Biochemist: A helical methionine marks this site on cytochrome c from Thiomonas, and the binder is a nanobody.

Target sequence: MTLLKSLSLTVAGVLFTVGMAQAAPSAAISAKFGVCFACHGVDGHAILPTYPNLAGQNKDYLVQTLREFRDGKRPNDVMGPMAKPLSNNDIDEVAMYFADIKPGKK

Starting nanobody: QVQLQESGGGLVQPGGSLRLSCIASGRTDSIFLVGWFRQVPGKERTFVSGIDALVSITYYVNSVKGRFTISRDRAKNTVYLQMNSLKPEDTAVYYCAALLFDEPKFYWGQGTQVTVSS

Backbone model:
């Protein structure tokens, strides 16, 4: 009876290393969108439970919501003024940044 | 609650400078972000610059980078906006605002008028 018992432990070790994600925003993203991270976190995990986590949300939803805040169609006393200076290109870029973050980082 | 009092607005020629002040009172220990916003008649308030209360990281919109500097004096509970190289398009009412850790809303000052004209 051949026992391959030693290989089972290395699989657990491999899962350990796969779970360590390397995530850092580019200097360009930080220069443009640093104020967003003050509330939503650079990793899309909000600093307070009253702010939504943005990591891994659907890009089209983030684009629509940011446009609605900026344009006054979704009234919000915080996000309205914060979104107001954002161009359509800025909204697309920051929405993609947060949407591409994997929630929970497997 | 938090109260905010702006001062330092006025009339200035293009290329001139102004320094705005925002004095905070009340629950100032609960503030995590102070910002300057501006409003042109017929438009909504828009973010200009901000400073966090913990480590004093500063934020600016592109149109004011290199011209405006936000800073603070912790002992005076005061945030400043130094505005240099002022342009006619900087003409607006400037508002100070604060976010508190426990309330997801801005506390606003009353505003101070900045007018840049020849």
């Amino acid at each position: 009876m051949t026992l391959l018992k030693s290989l089972s432990l290395t699989v657990a070790g491999v899962l350990f290393t796969v779970g360590m994600a390397q995530a850092a925003p580019s200097a360009a993203i930080s220069a443009k969108f640093g104020v967003c991270f003050a509330c939503h976190g650079v990793d899309g995990h909000a600093i307070l439970p009253t702010y939504p986590n943005l990591a891994g949300q659907n890009k089209d939803y983030l684009v629509q919501t940011l446009r609605e805040f900026r344009d006054g169609k979704r009234p919000n006393d915080v996000m309205g003024p914060m979104a107001k200076p954002l161009s359509n290109n800025d909204i697309d870029e920051v929405a993609m940044y947060f949407a591409d973050i994997k929630p929970g980082k497997k | 609650q938090v109260q905010l009092q702006e001062s330092g607005g006025g009339l200035v020629q293009p290329g001139g400078s102004l320094r705005l002040s925002c004095i905070a009172s009340g629950r100032t220990d609960s503030i995590f972000l102070v910002g300057w916003f501006r409003q042109v008649p017929g438009k909504e308030r828009t973010f200009v610059s901000g400073i966090d209360a913990l480590v004093s990281i500063t934020y600016y919109v592109n149109s004011v980078k290199g011209r405006f500097t936000i800073s603070r004096d912790r002992a005076k509970n005061t945030v400043y906006l130094q505005m240099n190289s002022l342009k006619p398009e900087d003409t607006a009412v400037y508002y100070c605002a604060a976010l508190l850790f426990d309330e997801p809303k801005f506390y606003w000052g009353q505003g101070t008028q900045v007018t840049v004209s020849s």

How do they meet, numbering each chain sequentially rather than by an antibody scheme?

Structural biologist: Every structure and effect on binding here is computed, not measured. The target's Met82 lies against the binder's Phe37, Phe47 and Phe106. The nanobody's framework also covers target Pro81, Lys84 and Pro85, while its CDR loops reach the helix around Val35 and the loop from Ile47 to Tyr51.

Biochemist: Mutations are always in the binder, and the residues they touch are the target's. Take Tyr59→Phe/Pro104→Ile. Tyr59 in CDR2 rests on Gly34, Val35 and Ala38, and Pro104 in CDR3 on Thr50. Is the pair predicted to harm or help?

Structural biologist: To harm, severely. No reliable pose emerges. Losing either the hydroxyl or proline's backbone constraint could be responsible.

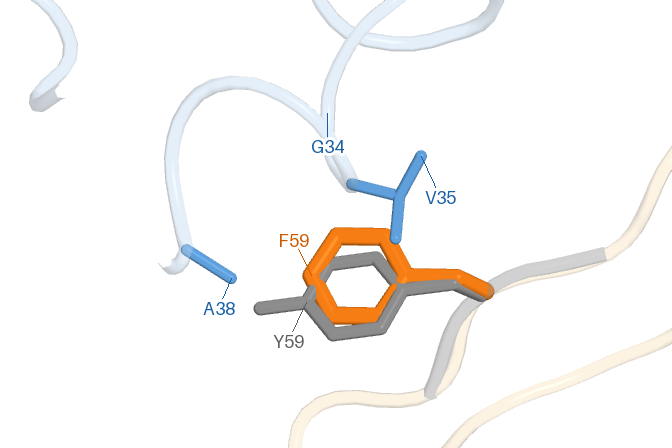
Tyr59→Phe on the earlier pose beside Gly34, Val35 and Ala38, with the old side chain gray, the new one orange and target residues blue. In every panel, a dashed line is a polar contact in that particular model; the text goes by what most predictions agree on, which may be fewer bonds.

Biochemist: Where does Tyr59→Val/Phe101→Tyr land relative to the start? Phe101, in CDR3, only grazes Leu48.

Structural biologist: Far below it in predicted binding, without a convincing pose. Valine may be too short to cover the helix as tyrosine does.

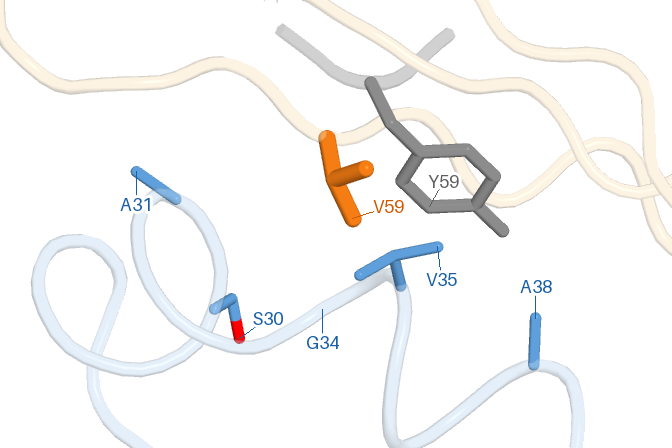
Tyr59→Val near target Gly34, Val35 and Ala38.

Biochemist: In CDR3, Leu99 brushes Cys39, Tyr51 and Val78, and Lys105 brushes Val78. Would Leu99→Phe/Lys105→Phe be an upgrade?

Structural biologist: No, a predicted downgrade. The binder docks differently, with Phe99 on Ala38 and Ile47 and Phe105 making no lasting contact. The added rings may not fit the original arrangement.

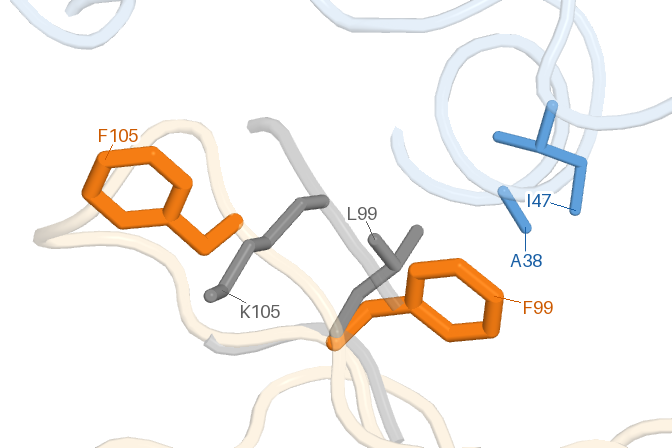
Leu99→Phe/Lys105→Phe by target Ala38 and Ile47, with the old binder overlaid on the new pose.

Biochemist: Does Tyr59→Glu/Phe101→Trp, changing the residues on the Val35 helix and beside Leu48, make a better or worse binder?

Structural biologist: A much worse one, as modelled, with no dependable placement. A carboxylate probably suits that nonpolar stretch of helix poorly.

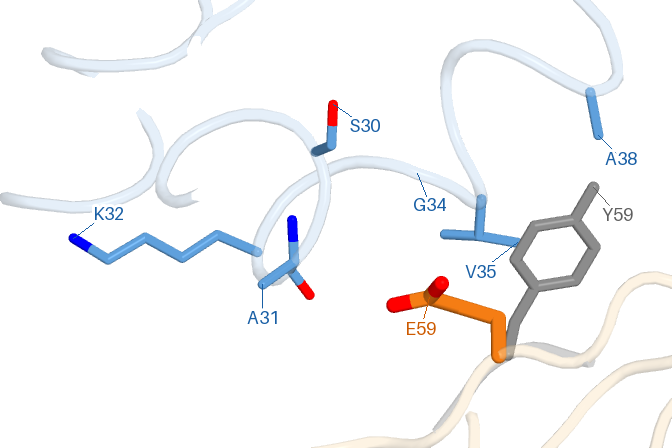
Tyr59→Glu on the earlier pose, near target Gly34, Val35 and Ala38.

Biochemist: Phe32 in CDR1 sits against Cys39, Ile47 and Tyr51. Should Phe32→Tyr/Tyr59→Phe/Pro104→Ser be avoided?

Structural biologist: Yes, predicted binding drops steeply and the pose becomes uncertain. Three contact residues change together, so blame cannot be assigned.

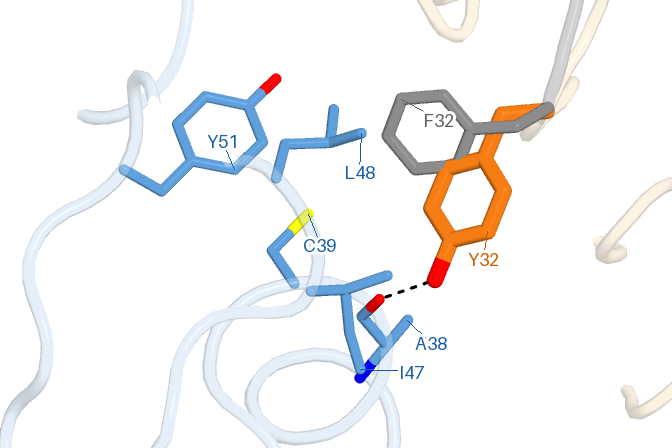
Phe32→Tyr among target Cys39, Ile47 and Tyr51.

Biochemist: Is Tyr59→Phe/Pro104→Leu, with leucine replacing the proline on Thr50, harmful or helpful?

Structural biologist: Very harmful in the prediction, again without a trustworthy pose. Each variant with Phe59 so far also loses the proline, so the two effects remain entangled.

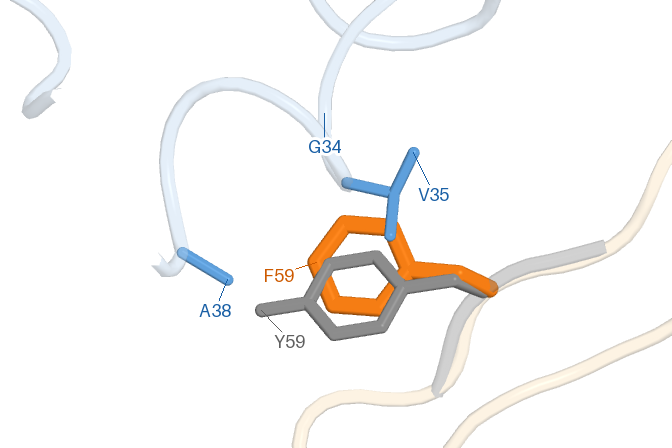
Tyr59→Phe on the earlier pose, beside target Gly34, Val35 and Ala38.

Biochemist: Phe106 in CDR3 lies on Val78 and Met82, and Leu99 also skims Val78. Where does Leu99→Trp/Phe106→Trp land?

Structural biologist: Far below the start, with no credible complex predicted. Two indoles may overcrowd the surface around Val78.

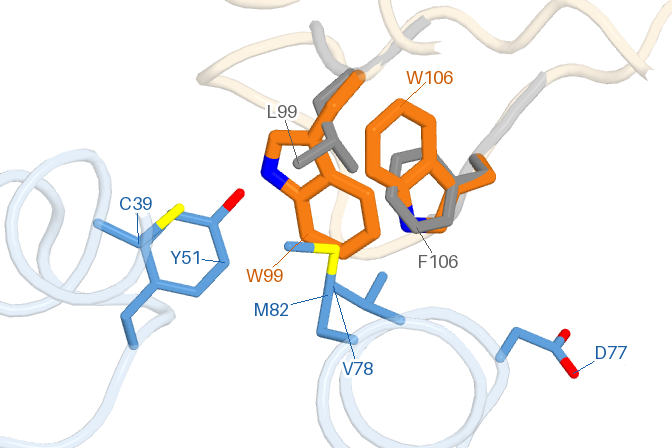
Leu99→Trp/Phe106→Trp on the earlier pose, near target Tyr51, Val78 and Met82.

Biochemist: Suppose Tyr59→Met/Leu99→Tyr goes in, removing a ring from the Val35 helix and adding one near Val78. An upgrade?

Structural biologist: No, a large predicted downgrade, with no settled pose. Flexible methionine may be a poor substitute for a flat ring, or Tyr99 may be too bulky.

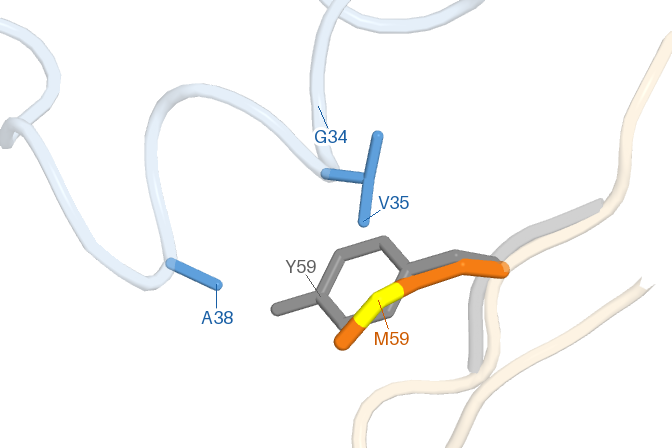
Tyr59→Met on the earlier pose, beside target Gly34, Val35 and Ala38.

Biochemist: Phe32→Leu/Phe106→Ile makes the residues on Ile47 and Met82 aliphatic. Better or worse?

Structural biologist: Much worse, as computed, and the binder cannot be placed with confidence. Hydrophobicity alone seems insufficient at one or both positions.

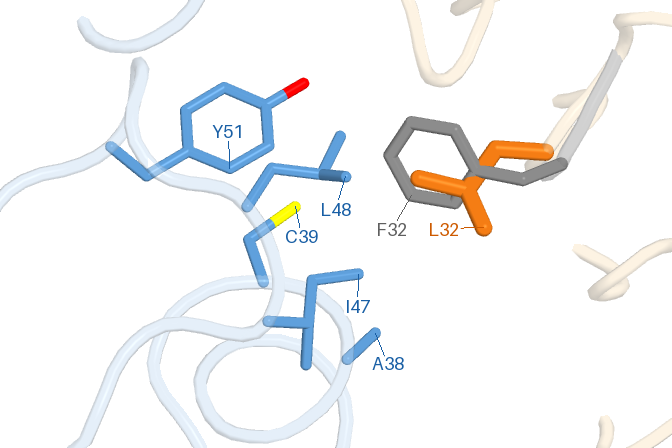
Phe32→Leu on the earlier pose, among target Cys39, Ile47 and Tyr51.

Biochemist: Should Leu99→Ile/Phe101→Trp, altering the light contacts near Val78 and Leu48, be avoided?

Structural biologist: Yes, predicted binding falls. Ile99 settles against Val78 and Trp101 still only grazes Leu48, so the contacts don't explain the loss.

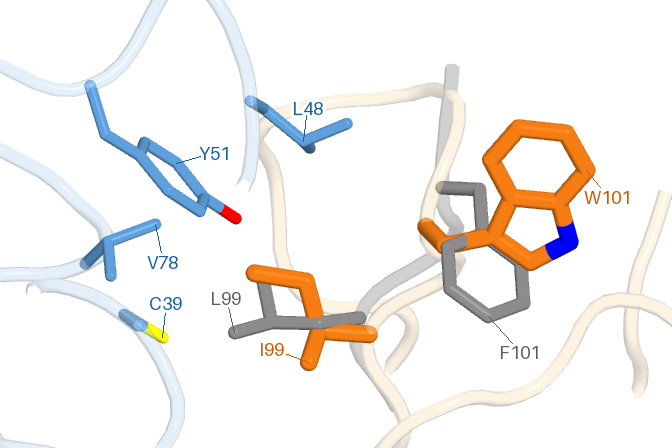
Leu99→Ile/Phe101→Trp with target Cys39, Leu48, Tyr51 and Val78.

Biochemist: Phe32→His/Val55→Leu changes the ring on Cys39, Ile47 and Tyr51, plus a CDR2 residue with no stable contact. Harmful or helpful?

Structural biologist: Helpful in the prediction, and this becomes the best design so far. His32 lies against Cys39 and Ile47 and hydrogen-bonds to the backbone of Ala38, while Leu55 stays off the target. A ring that both packs and hydrogen-bonds plausibly suits this spot, though leucine could contribute indirectly.

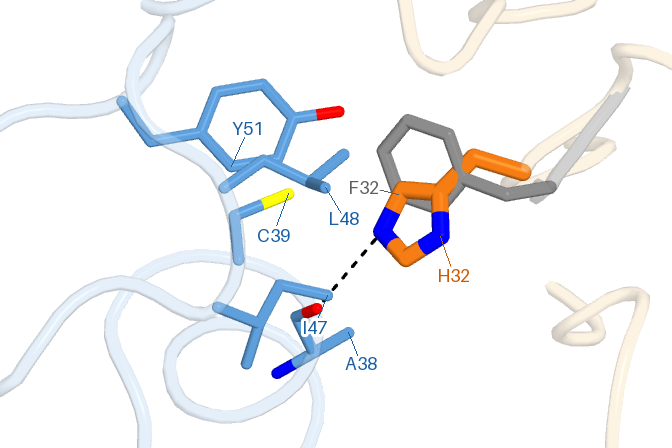
Phe32→His with target Ala38, Cys39, Ile47 and Tyr51.

Biochemist: In that design Phe101 rests on Leu48, and Ser56 in CDR2 has no regular partner. Where does Ser56→Asp/Phe101→Asp land?

Structural biologist: On par in predicted binding, so it is not kept. Asp56 stays clear and Asp101 just brushes Leu48, suggesting that the ring's packing there matters little.

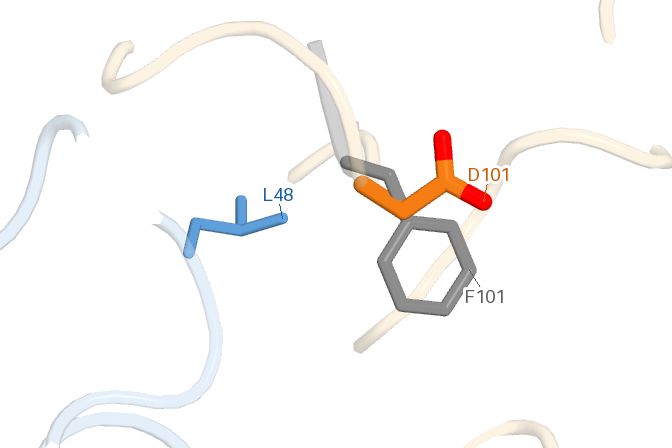
Phe101→Asp beside target Leu48.

Biochemist: Neither Leu33 in CDR1 nor Glu103 in CDR3 touches the target consistently. Would Leu33→Phe/Glu103→Gln be an upgrade?

Structural biologist: Yes, a predicted upgrade, and both are carried forward. Phe33 reaches Val35 and Ala38, while Gln103 has no firm contact. His32 switches its hydrogen bond from Ala38 to Tyr51, and binder Trp108 gains one to Asp77. The larger ring probably covers more nonpolar helix, though removing a charge may also count.

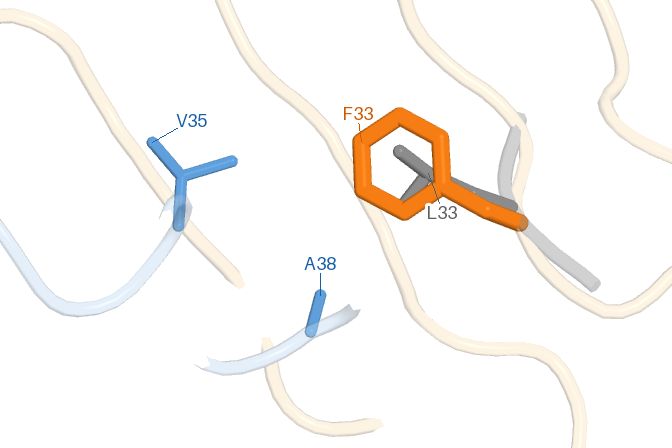
Leu33→Phe with target Val35 and Ala38.

Biochemist: Now Val34→Ile/Ser56→Asp/Phe101→Asp. Val34 in CDR1 and Ser56 lack lasting contacts, and Phe101 lies on Leu48. Better or worse?

Structural biologist: Better, as modelled, making it the best design so far. Ile34 and Asp56 stay off the target, and Asp101 skims Leu48. Binder Asp52 now meets Ala38, which Tyr59 leaves, and binder Phe47 loses contact with Pro85. The aspartates were neutral earlier, so Ile34 may be adjusting the loops from within, but the background has changed too.

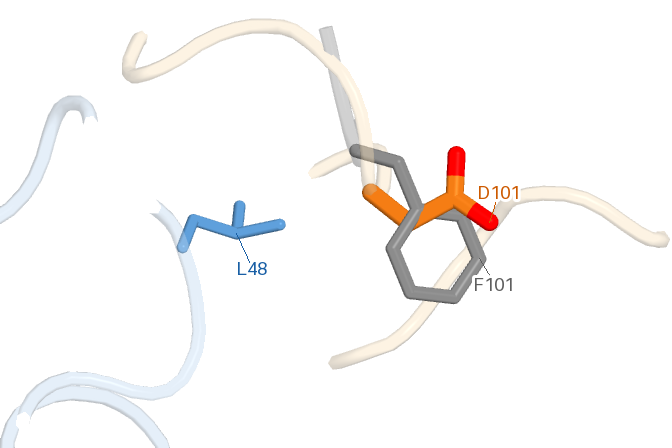
Phe101→Asp next to target Leu48.

Biochemist: Should Phe33→Val/Tyr59→Phe be avoided? Phe33 covers Val35 and Ala38, and Tyr59 covers Gly34 and Val35.

Structural biologist: Yes, predicted binding drops sharply. Val33 no longer reaches the target, and the binder's Asp52, Pro104 and Trp108 lose packing on Ala38, Tyr51 and Pro81, respectively. Phe59 still covers the helix, which points toward the shortened residue 33 without clearing the lost hydroxyl.

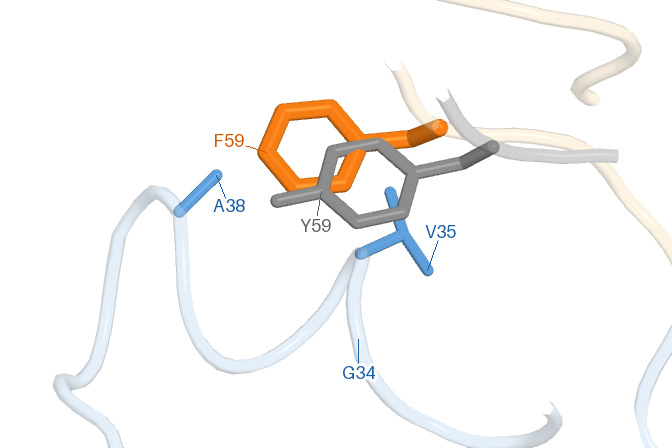
Tyr59→Phe with target Gly34, Val35 and Ala38.

Biochemist: Asp52 in CDR2 touches Ala38, and Phe106 lies on Val78 and Met82. Is Asp52→Tyr/Phe106→Arg harmful or helpful?

Structural biologist: Predicted to be very harmful, leaving no reliable pose. Arginine would bring charge onto a hydrophobic patch, and tyrosine may crowd the helix.

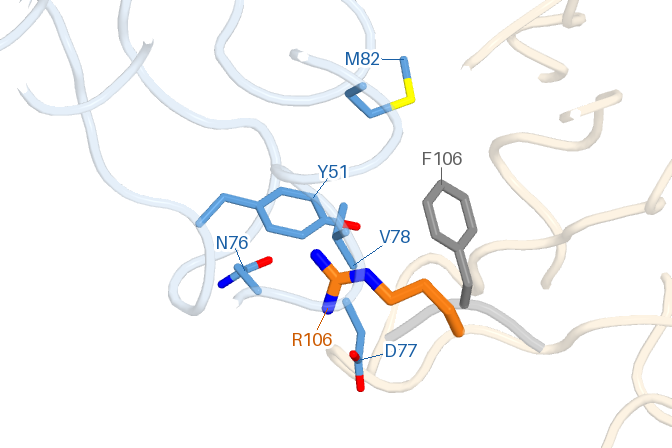
Phe106→Arg on the earlier pose, near target Asp77, Val78 and Met82.

Biochemist: His32 packs against Ile47 and Tyr51 and hydrogen-bonds to the latter, while Tyr59 sits on Gly34 and Val35. Where does His32→Met/Tyr59→Thr land?

Structural biologist: Far below the best design so far, in the prediction. Met32 keeps the packing without the hydrogen bond. Thr59 touches target Lys32 and Val35 and hydrogen-bonds to the backbone of Gly34 and Val35, and the binder's Ile57 and Phe47 gain contacts. But Phe33 leaves Ala38, Pro104 leaves Thr50, and binder Lys65 loses its bond to Ala31. The gains apparently cannot offset those losses.

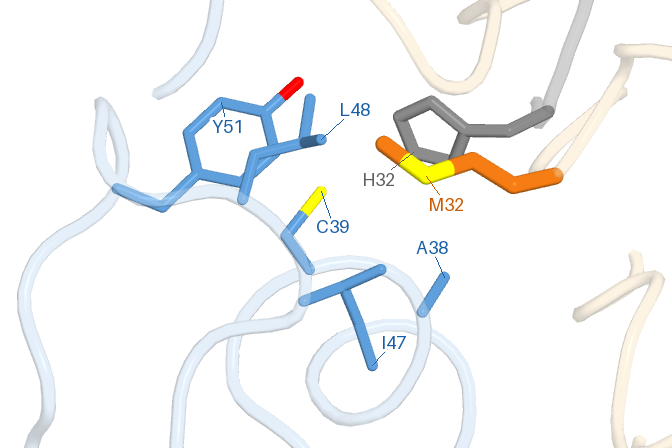
His32→Met among target Cys39, Ile47 and Tyr51.

Biochemist: His32→Phe/Asp101→Phe/Gln103→Glu restores three starting residues. His32 bonds to Tyr51, Asp101 grazes Leu48 and Gln103 grazes Tyr51. An upgrade?

Structural biologist: No, a large predicted downgrade. The pose shifts, putting Phe32 on Ser30 and Gly34, Phe101 lightly against Ala27 and Ser30, and Glu103 out of contact. Binder Glu44, Asp52 and Leu99 lose packing too. This fits His32 helping to position the binder, without isolating it.

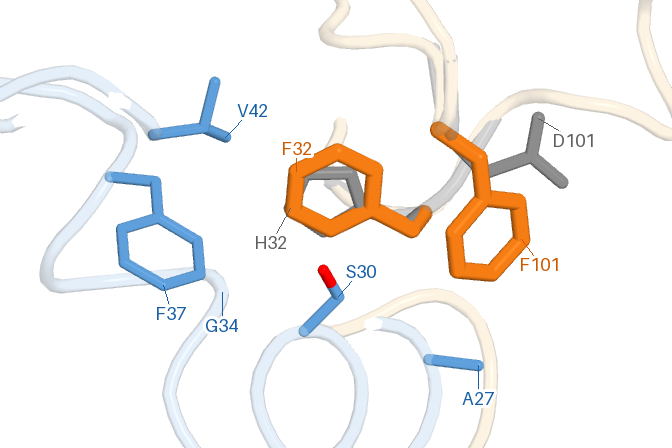
His32→Phe/Asp101→Phe near target Ala27, Ser30 and Gly34, with the old binder overlaid on the new pose.

Biochemist: Pro104 rests on Thr50 and Tyr51, and Phe106 on Val78 and Met82. Does Pro104→Lys/Phe106→Leu make a better or worse binder?

Structural biologist: A much worse one, as computed. It docks another way, with Leu106 on Ala38 and Ile47, and Lys104 only brushing the target's Val42, Asp43, Ile47 and Lys106. The proline and the ring probably help seat CDR3.

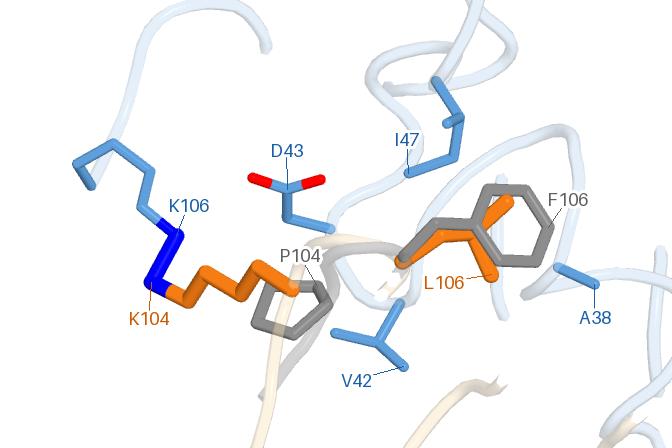
Pro104→Lys/Phe106→Leu near target Ala38, Asp43 and Ile47, with the old binder overlaid on the new pose.

Biochemist: Which design is best overall?

Structural biologist: The one carrying Phe32→His/Leu33→Phe/Val34→Ile/Val55→Leu/Ser56→Asp/Phe101→Asp/Glu103→Gln. It has a confident modelled interface and far better predicted binding than the start.

Its sequence is: QVQLQESGGGLVQPGGSLRLSCIASGRTDSIHFIGWFRQVPGKERTFVSGIDALLDITYYVNSVKGRFTISRDRAKNTVYLQMNSLKPEDTAVYYCAALLDDQPKFYWGQGTQVTVSS

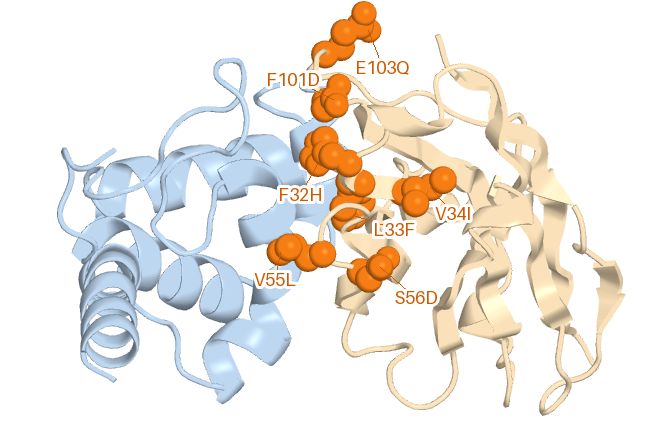
The whole final complex, with the target pale blue, the binder pale orange and side chains that differ from the start as orange spheres.

Biochemist: What does this target want from a binder?

Structural biologist: The predictions favor aromatic cover for its nonpolar helical surfaces. The binder's Phe33 and Tyr59 cover the Val35 helix, while its Phe37, Phe47, Phe106 and Trp108 cover Val78, Pro81 and Met82. At binder position 32 they favor histidine, which can both pack and hydrogen-bond, with proline at 104 against target Thr50 and Tyr51. Position 101 tolerates aspartate.

The framework also supplies a salt bridge from Glu44 to target Lys84, and hydrogen bonds from Lys65 and the Phe47 backbone to the target's backbone at Ala31 and Pro81, though no variant mutates those residues.

The predictions disfavor replacing the binder's Tyr59, Pro104 or Phe106, shrinking Phe33, or putting a ring at 99. Every variant includes several mutations, so these preferences are inferred from combinations.